Changing a nanobody against an ANTAR domain-containing protein

The target is an ANTAR domain-containing protein from Streptomyces.

Target sequence: MADCLRKVAAGGLPLRECAEALGLDGLALLLASDTGLPEPLHLHGPLARPLEDLQLVHGEGPGWDAAQRGTTLFVPDLSAPAVTRWPGLTPAVQDLGVRAVFAFPMRIATVRIGALLGHRRAPGLMTPRQLRDARAFAGAAAHATLQRNGWLTDRAGLPFAAVHEATGALVERLGVSPEYALLRLRSHAFRHDRSLLDTARAVLGGGLDDV

Starting nanobody, numbered sequentially along the chain: QVQLVESGGGLVQPGGSLRLSCVASGFNTSVIILYIMGWFRQAPGKEREGLSRISFGFDGSTSYSDSVKGRFTISRDNAKNTVYLQMNSLKPEDTAVYYCARKDDDDPPVDVYDYWGQGTQVTVSS

Here is the predicted structure of the unmutated complex.
């Protein structure tokens, strides 16, 4: 783990080395959003993409809870009958062969950047050392993510600034919640085969009345 | 069903002490969440006031409001899913309904709590 943290400090994101040191079969770095729809930024392991796709389809999951709510959350055995937190997701994740998940918020001070989501095919807890190391890596990854995506620059450096502004404009225009305003924005982007960011910029420019 | 139940309130004379308990039940033990418990109070006609917090995360850290610091002590018993508030040197101004609350976030930048108890009355009067 010390080598992984050194590489993050040098500007790397060594997910494979981190997963190996933590005894995990895969890792995902998720970027938080205002609307609670985290985006996979980086993935490691053959089941990492399918796991993220299932969370997106079901609109729930441990990575979403960590990114959205800042919850540090562990499920040492997804097959346990008392695992009822994500009733649509859990059977599908088990069908992938995932038995354990470990979700760590990525944050700097009070600002939530996203989440680190680890998974394993074998059930069980992480050791206290592995848990401390995973938390340290999530913190280091949060800093690296901000620097790479320009979050520390002014407004133009924020990767989703236009999306935030367009969401706020739709809240005012339509009298709806921020979550619903972003849903409308994403639906429009999807229907017109257009990026969310480009759709947001069009809303801000006054070019879309049918959102 | 998630429930928080406070107990240990009552009538006490100024300068006296009480120990409040908050027992948590209905939480899923197969999903391990690092969380914060807090104590709050609300006197009639006043806004609800945060008093103390304790982390059920990695380090068990605590914090206190200035109004109770040095007089109140928060503690936990993980085996009993219980948080305590030891209240010493009680004053008439401490008369309120006391609530426990739980937030499923082990880093405390936000004062929005997910689960609340129904409260226990504390009255400090001669």
């Amino acid at each position: 783990m010390a080598d992984c943290l050194r590489k993050v400090a040098a500007g790397g994101l060594p997910l494979r080395e981190c997963a190996e040191a933590l005894g995990l079969d895969g890792l995902a770095l998720l970027l938080a959003s205002d609307t609670g729809l985290p985006e996979p930024l980086h993935l490691h392991g053959p089941l990492a993409r399918p796991l993220e796709d299932l969370q997106l389809v079901h609109g729930e999951g441990p990575g979403w809870d960590a990114a959205q709510r800042g919850t540090t959350l562990f499920v040492p055995d997804l097959s346990a009958p008392a695992v009822t937190r994500w009733p649509g997701l859990t059977p599908a994740v088990q069908d992938l062969g995932v038995r354990a998940v470990f979700a760590f918020p990525m944050r700097i001070a009070t600002v939530r950047i996203g989440a680190l989501l680890g998974h394993r095919r074998a059930p069980g807890l992480m050791t206290p050392r592995q848990l401390r190391d995973a938390r340290a890596f999530a913190g280091a990854a949060a800093h690296a993510t901000l620097q790479r995506n320009g979050w520390l620059t002014d407004r133009a450096g924020l990767p989703f600034a236009a999306v935030h502004e367009a969401t706020g404009a739709l809240v005012e225009r339509l009298g709806v919640s921020p979550e619903y305003a972003l849903l409308r924005l994403r639906s429009h982007a999807f229907r017109h085969d257009r990026s969310l960011l480009d759709t947001a910029r069009a809303v801000l420019g006054g070019g879309l009345d049918d959102v | 069903q998630v429930q928080l139940v406070e107990s240990g309130g009552g009538l006490v004379q100024p300068g006296g002490s009480l120990r409040l308990s908050c027992v948590a039940s209905g939480f899923n033990t197969s999903v391990i969440i690092l969380y914060i418990m807090g104590w709050f109070r609300q006197a009639p006609g006043k806004e609800r006031e945060g008093l103390s917090r304790i982390s059920f995360g990695f380090d068990g850290s605590t914090s206190y409001s200035d109004s109770v610091k040095g007089r109140f002590t928060i503690s936990r018993d993980n085996a009993k899913n219980t948080v305590y508030l030891q209240m010493n040197s009680l004053k008439p101004e401490d008369t309120a309904v006391y609530y426990c609350a739980r937030k499923d976030d082990d880093d405390p930048p936000v004062d929005v709590y997910d689960y609340w108890g129904q409260g226990t009355q504390v009255t400090v009067s001669s």

All structures here, and all judgments of whether a change strengthens, weakens or preserves binding, are computed rather than measured.

Trial 1 makes N28D+F58L, which far outperforms the starting design in silico. In the binder's CDR2, F58 rests against target helix residues L131 and R135, and the smaller leucine keeps both while also reaching R132. In CDR1, N28 hydrogen-bonds to the backbone of target A82, whereas aspartate only grazes target R85. Leucine may fit better among the hydrocarbon stems of the arginines, and aspartate may suit the nearby positive charge, but their contributions cannot be separated. This design becomes the reference, the running best on which new changes are made and judged.

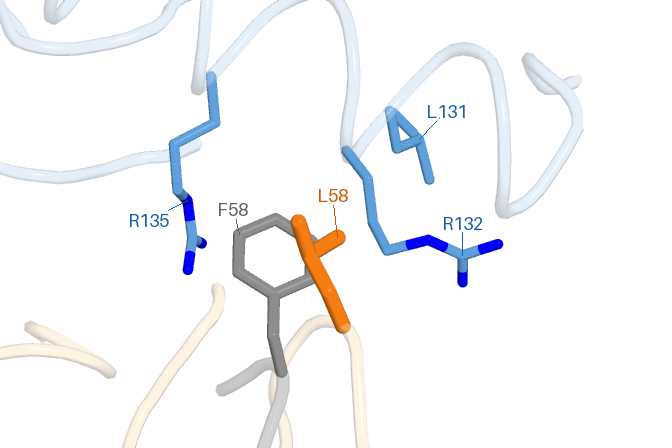
F58L is shown with the old side chain in gray, the new one in orange, and target L131, R132 and R135 in blue. Dashes in these pictures mark polar contacts in a single prediction; some don't hold up in repeat predictions, and the text doesn't count them.

Trial 2, D105A+D106Y in CDR3, is predicted to bind worse and is dropped. The aspartates form salt bridges with target R107 and R135, respectively. Alanine merely brushes target G70 and R107, while tyrosine lies against R135 without balancing its charge. Losing these charge pairs is the likely cost.

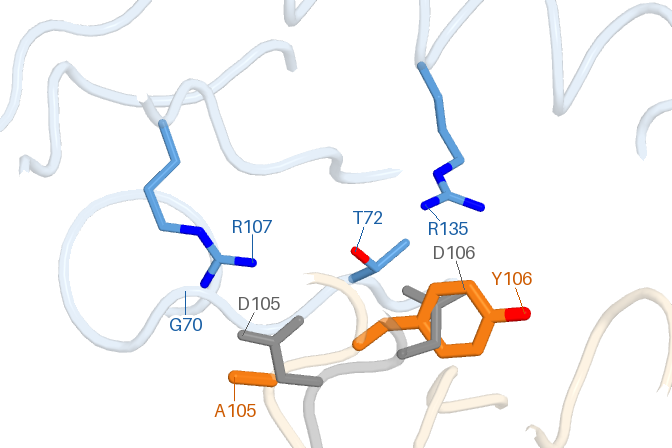
D105A+D106Y is shown with target G70, T72, R107 and R135.

In trial 3, L34A+D104E falls far below the reference by the score. Binder L34 shares a backbone hydrogen bond with target T72 and nestles against T72 and F74, while binder D104 only skims target G70 and T71. The variant cannot be placed reliably on the target, so its contacts are unknown. Shortening the leucine plausibly removes useful hydrophobic contact.

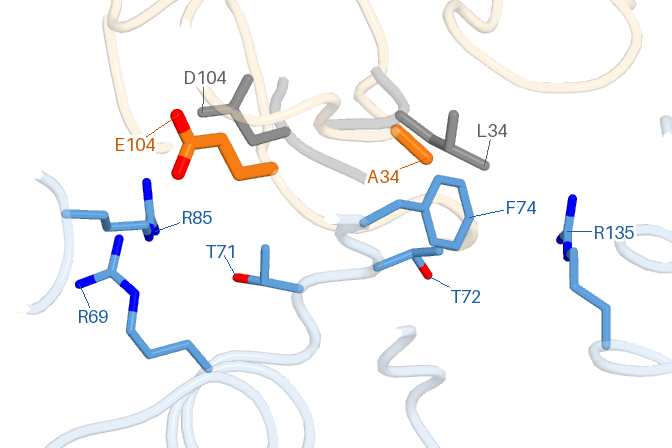
L34A+D104E is shown with target residues including T71, T72, F74 and R85.

Trial 4 tries S30G+L34A and underperforms by a wide margin in silico. In the reference, binder S30 hydrogen-bonds to the backbone of target A82 and sits against A82 and V83. Again no dependable binding arrangement emerges. L34A is common to this trial and the previous one, which casts suspicion on it without isolating it.

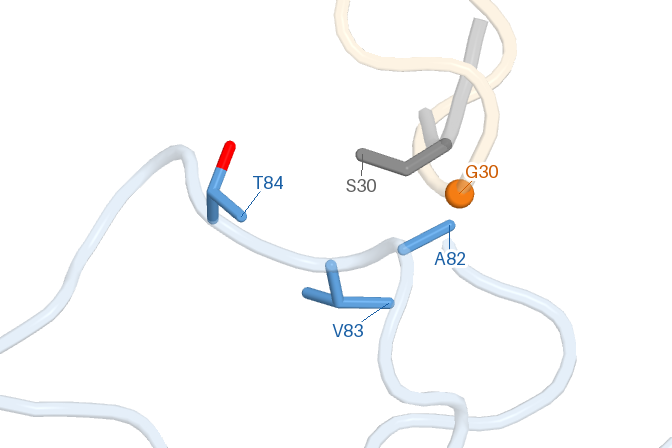
S30G is shown beside target A82, V83 and T84.

With D28Q+D104Y, trial 5 is predicted to bind far worse. Both binder aspartates touch the target only lightly, D28 at R85 and D104 at G70 and T71, yet the variant has no trustworthy pose. Those faint contacts do not explain so large a loss, though reduced negative charge or the bulk of tyrosine could contribute.

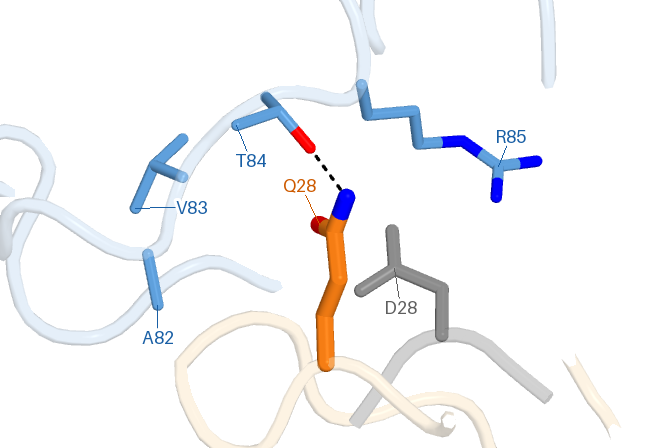
D28Q is shown with target A82, V83, T84 and R85.

Trial 6, D104E+D107F, is inferior by the score. Binder E104 gains a backbone hydrogen bond to target T71. Binder D107 has a backbone hydrogen bond to target R107, but phenylalanine only leans against that arginine, and binder P109 loses its contact with target T110. An aromatic ring may be a poor exchange for an acid beside a positive residue.

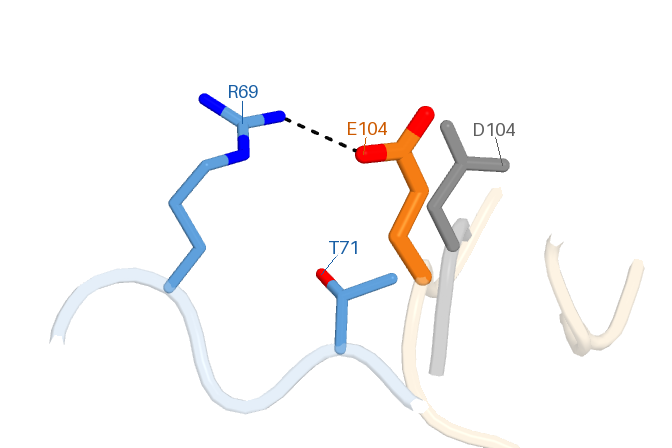
D104E is shown near target R69 and T71.

Trial 7 combines L34A+P109E and underperforms the reference in silico. Binder A34 keeps the backbone bond to target T72 but no longer reaches F74, and glutamate at binder position 109 barely meets target T110, where proline sat snugly. Binder D106 gains a hydrogen bond to target T72, and binder D107 trades its backbone bond to target R107 for a salt bridge. These polar gains apparently fail to offset the lost packing.

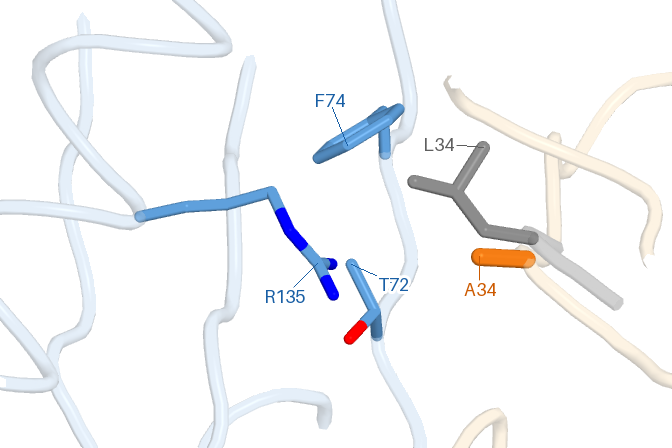
L34A is shown with target T72, F74 and R135.

In trial 8, D105S+D106E roughly ties by the score, so the reference stays. Serine gives up the salt bridge to target R107 and hydrogen-bonds to the backbone of target G70, while glutamate keeps the bridge to target R135 and adds a bond to T72. Binder D107 now forms a salt bridge with target R107. Both arginines thus keep an acidic partner, which may explain the contrast with trial 2.

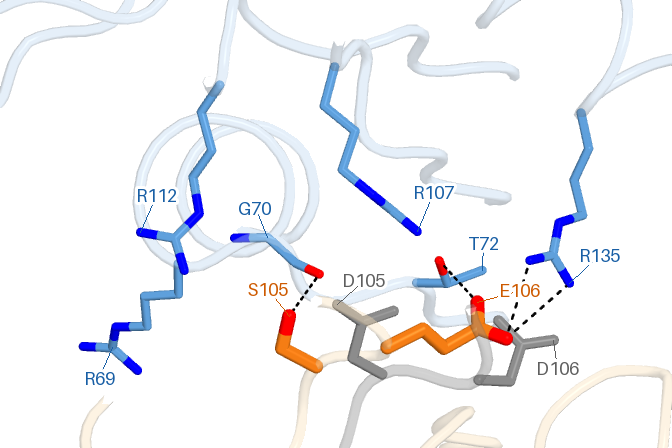
D105S+D106E is shown with target residues including G70, T72, R107 and R135.

Trial 9, D28Q+L58Q, is predicted to bind worse. Binder Q28 replaces a faint contact with hydrogen bonds to target T84 and the A82 backbone. Binder Q58, however, only skirts the target L131, R132 and R135 patch that leucine covers. This suggests that the helix prefers a nonpolar partner here, although D28Q may share the blame.

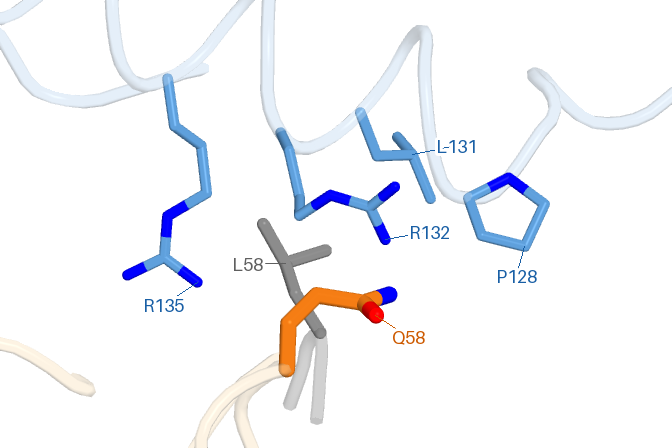
L58Q is shown with target P128, L131, R132 and R135.

Trial 10 makes D104L+D105E and is far inferior by the score. In the reference, binder D104 lies loosely by target G70 and T71, and binder D105 pairs with target R107. No reliable pose is found for the variant. Leucine may be ill suited to this polar spot, or the longer glutamate may misplace its charge, but there are no new contacts to test either idea.

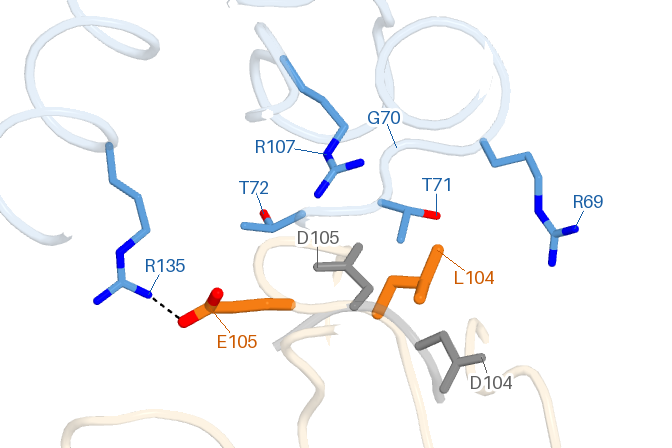
D104L+D105E is shown with target residues including G70, T71 and R107.

In trial 11, S30G+D104E underperforms in silico. Glycine loses serine's hydrogen bond to target A82 and makes only glancing contacts. Binder E104 gains a backbone bond to target T71 and a salt bridge with R85, while binder D107 loses its backbone bond to target R107. An added salt bridge does not guarantee a better prediction when other parts of the interface loosen.

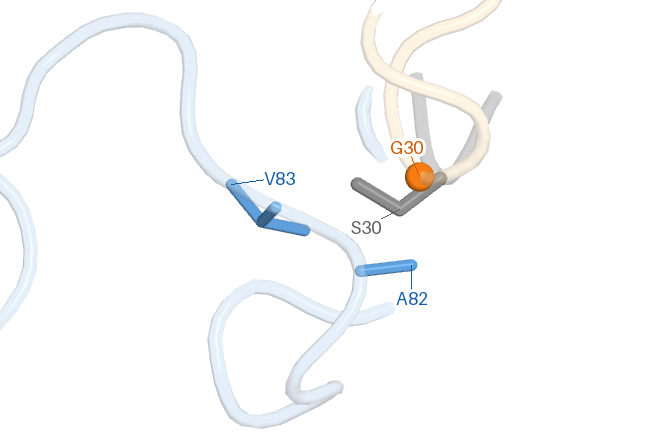
S30G is shown by target A82 and V83, with the old binder laid onto the new pose.

Trial 12, S30G+D59E, is predicted to bind better and becomes the reference. This time binder G30 bonds to target A82 backbone to backbone, replacing serine's hydrogen bond. Binder D59 has no steady contact, and the longer glutamate just reaches target R132. Packing also shifts: binder D28 meets target T84, binder I32 meets target L125 and binder L58 meets target F74, while binder I33 leaves target T71. Glycine's flexibility may let CDR1 settle closer, but trials 4 and 11 suggest that any benefit depends on the accompanying change.

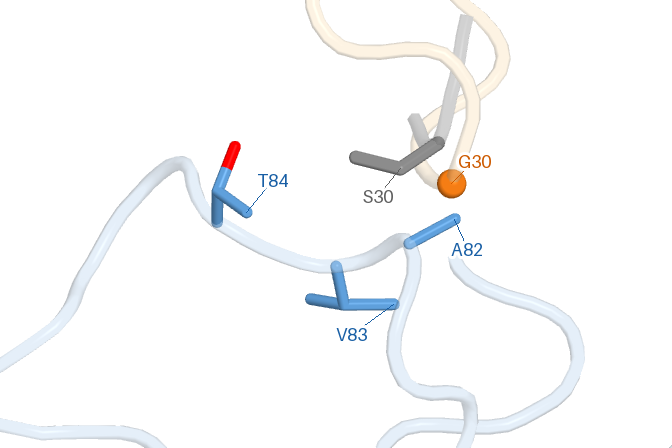
S30G is shown with target A82, V83 and T84.

Trial 13 applies G30A+L34A and greatly underperforms the new reference in silico. It adds a methyl group where the binder's backbone meets target A82 and trims the side chain that covers target T72 and F74. The variant cannot be positioned with confidence, so crowding at one site and lost packing at the other are only possibilities.

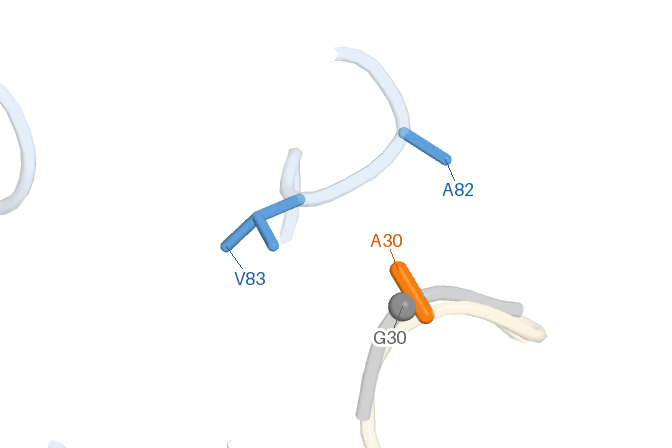
G30A is shown beside target A82 and V83.

Trial 14, D104E+P109V, is predicted to bind about as well as the reference and is not kept. Glutamate retains the backbone bond to target T71 and adds a salt bridge with R85. Valine touches only target T110, whereas proline also covers R107 and A109. Binder D105 and D107 gain salt bridges as binder I32 and L58 lose some packing, so gains and losses may cancel.

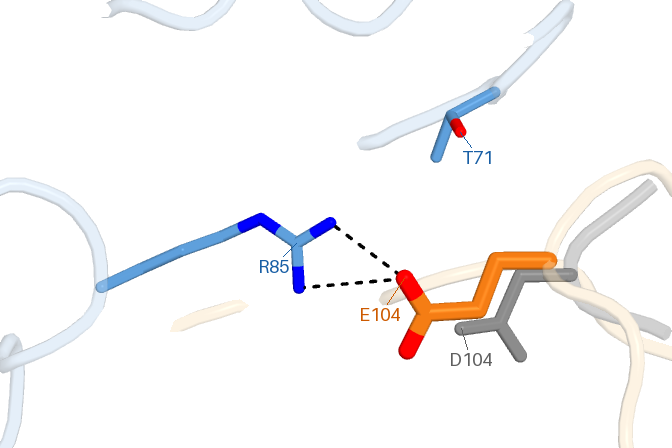
D104E is shown with target T71 and R85.

In trial 15, I32W+V110Y is far inferior by the score. Tryptophan keeps isoleucine's backbone bond to target F74 and its packing against F74, P76 and L125. Tyrosine loses valine's light touch on target T110. These local contacts do not explain the size of the drop. Binder L58 loses its hold on target F74 and R135, hinting that added bulk disturbs the wider fit.

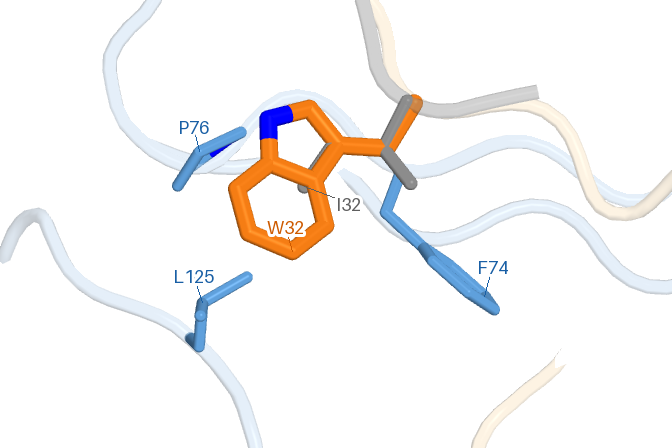
I32W is shown with target F74, P76 and L125.

Trial 16 repeats L34A+P109E on the current reference and is predicted to bind far worse. Alanine again keeps the bond to target T72 but loses F74, and glutamate trades proline's packing on target R107, A109 and T110 for a faint touch on T110. Proline covers more of the target in this reference, which may be why the loss is larger than in trial 7.

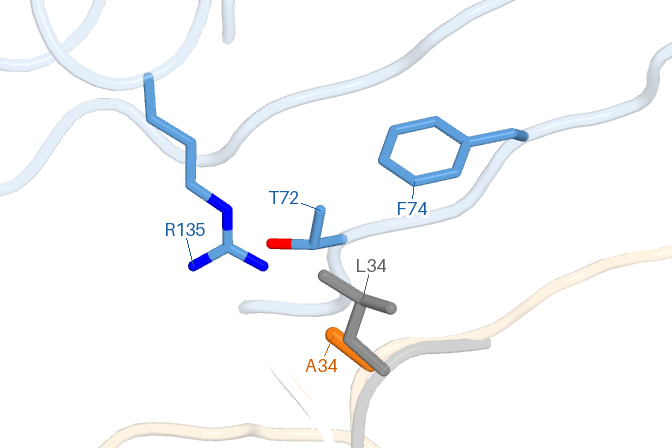
L34A is shown beside target T72, F74 and R135.

The best design overall comes from trial 12 and carries N28D+S30G+F58L+D59E. It far outperforms the start in silico, and its interface is predicted with moderate confidence.

Final sequence: QVQLVESGGGLVQPGGSLRLSCVASGFDTGVIILYIMGWFRQAPGKEREGLSRISFGLEGSTSYSDSVKGRFTISRDNAKNTVYLQMNSLKPEDTAVYYCARKDDDDPPVDVYDYWGQGTQVTVSS

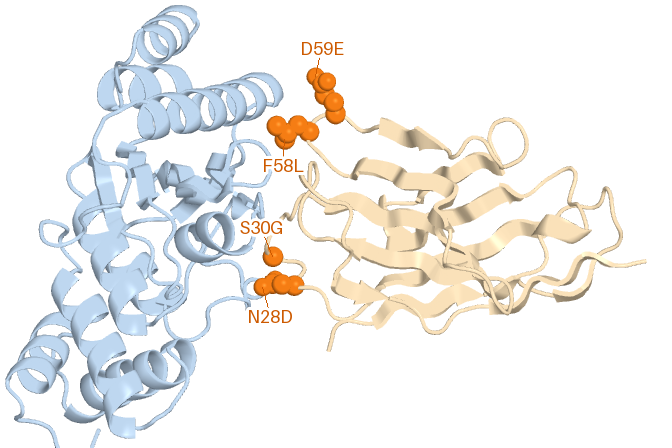
The final complex is shown with the target in pale blue, the binder in pale orange and the side chains that differ from the start as orange spheres.

The predictions favor a binder whose CDR1 backbone pairs with the target's, through G30, I32 and L34 bonding to target A82, F74 and T72, respectively. Alongside them, binder D28 hydrogen-bonds to the target loop at T84 and R85, and binder V31, never varied, lies against target L73, V75, R85 and W86. Medium-sized aliphatic side chains at binder positions 32, 34 and 58 appear to suit target F74 and the neighboring helix. In CDR3, the predictions favor acids facing target R107 and R135, supplied here by D105 and D106, an acid at position 104, and a compact nonpolar residue such as proline at 109.

They disfavor designs that shorten binder L34 to alanine, remove both acids at 105 and 106, or put glutamine at 28 or 58, leucine or tyrosine at 104, phenylalanine at 107, glutamate at 109, or large aromatics at 32 and 110. Because all changes come in pairs, each single-position preference is an inference, and keeping L34 has the most consistent support.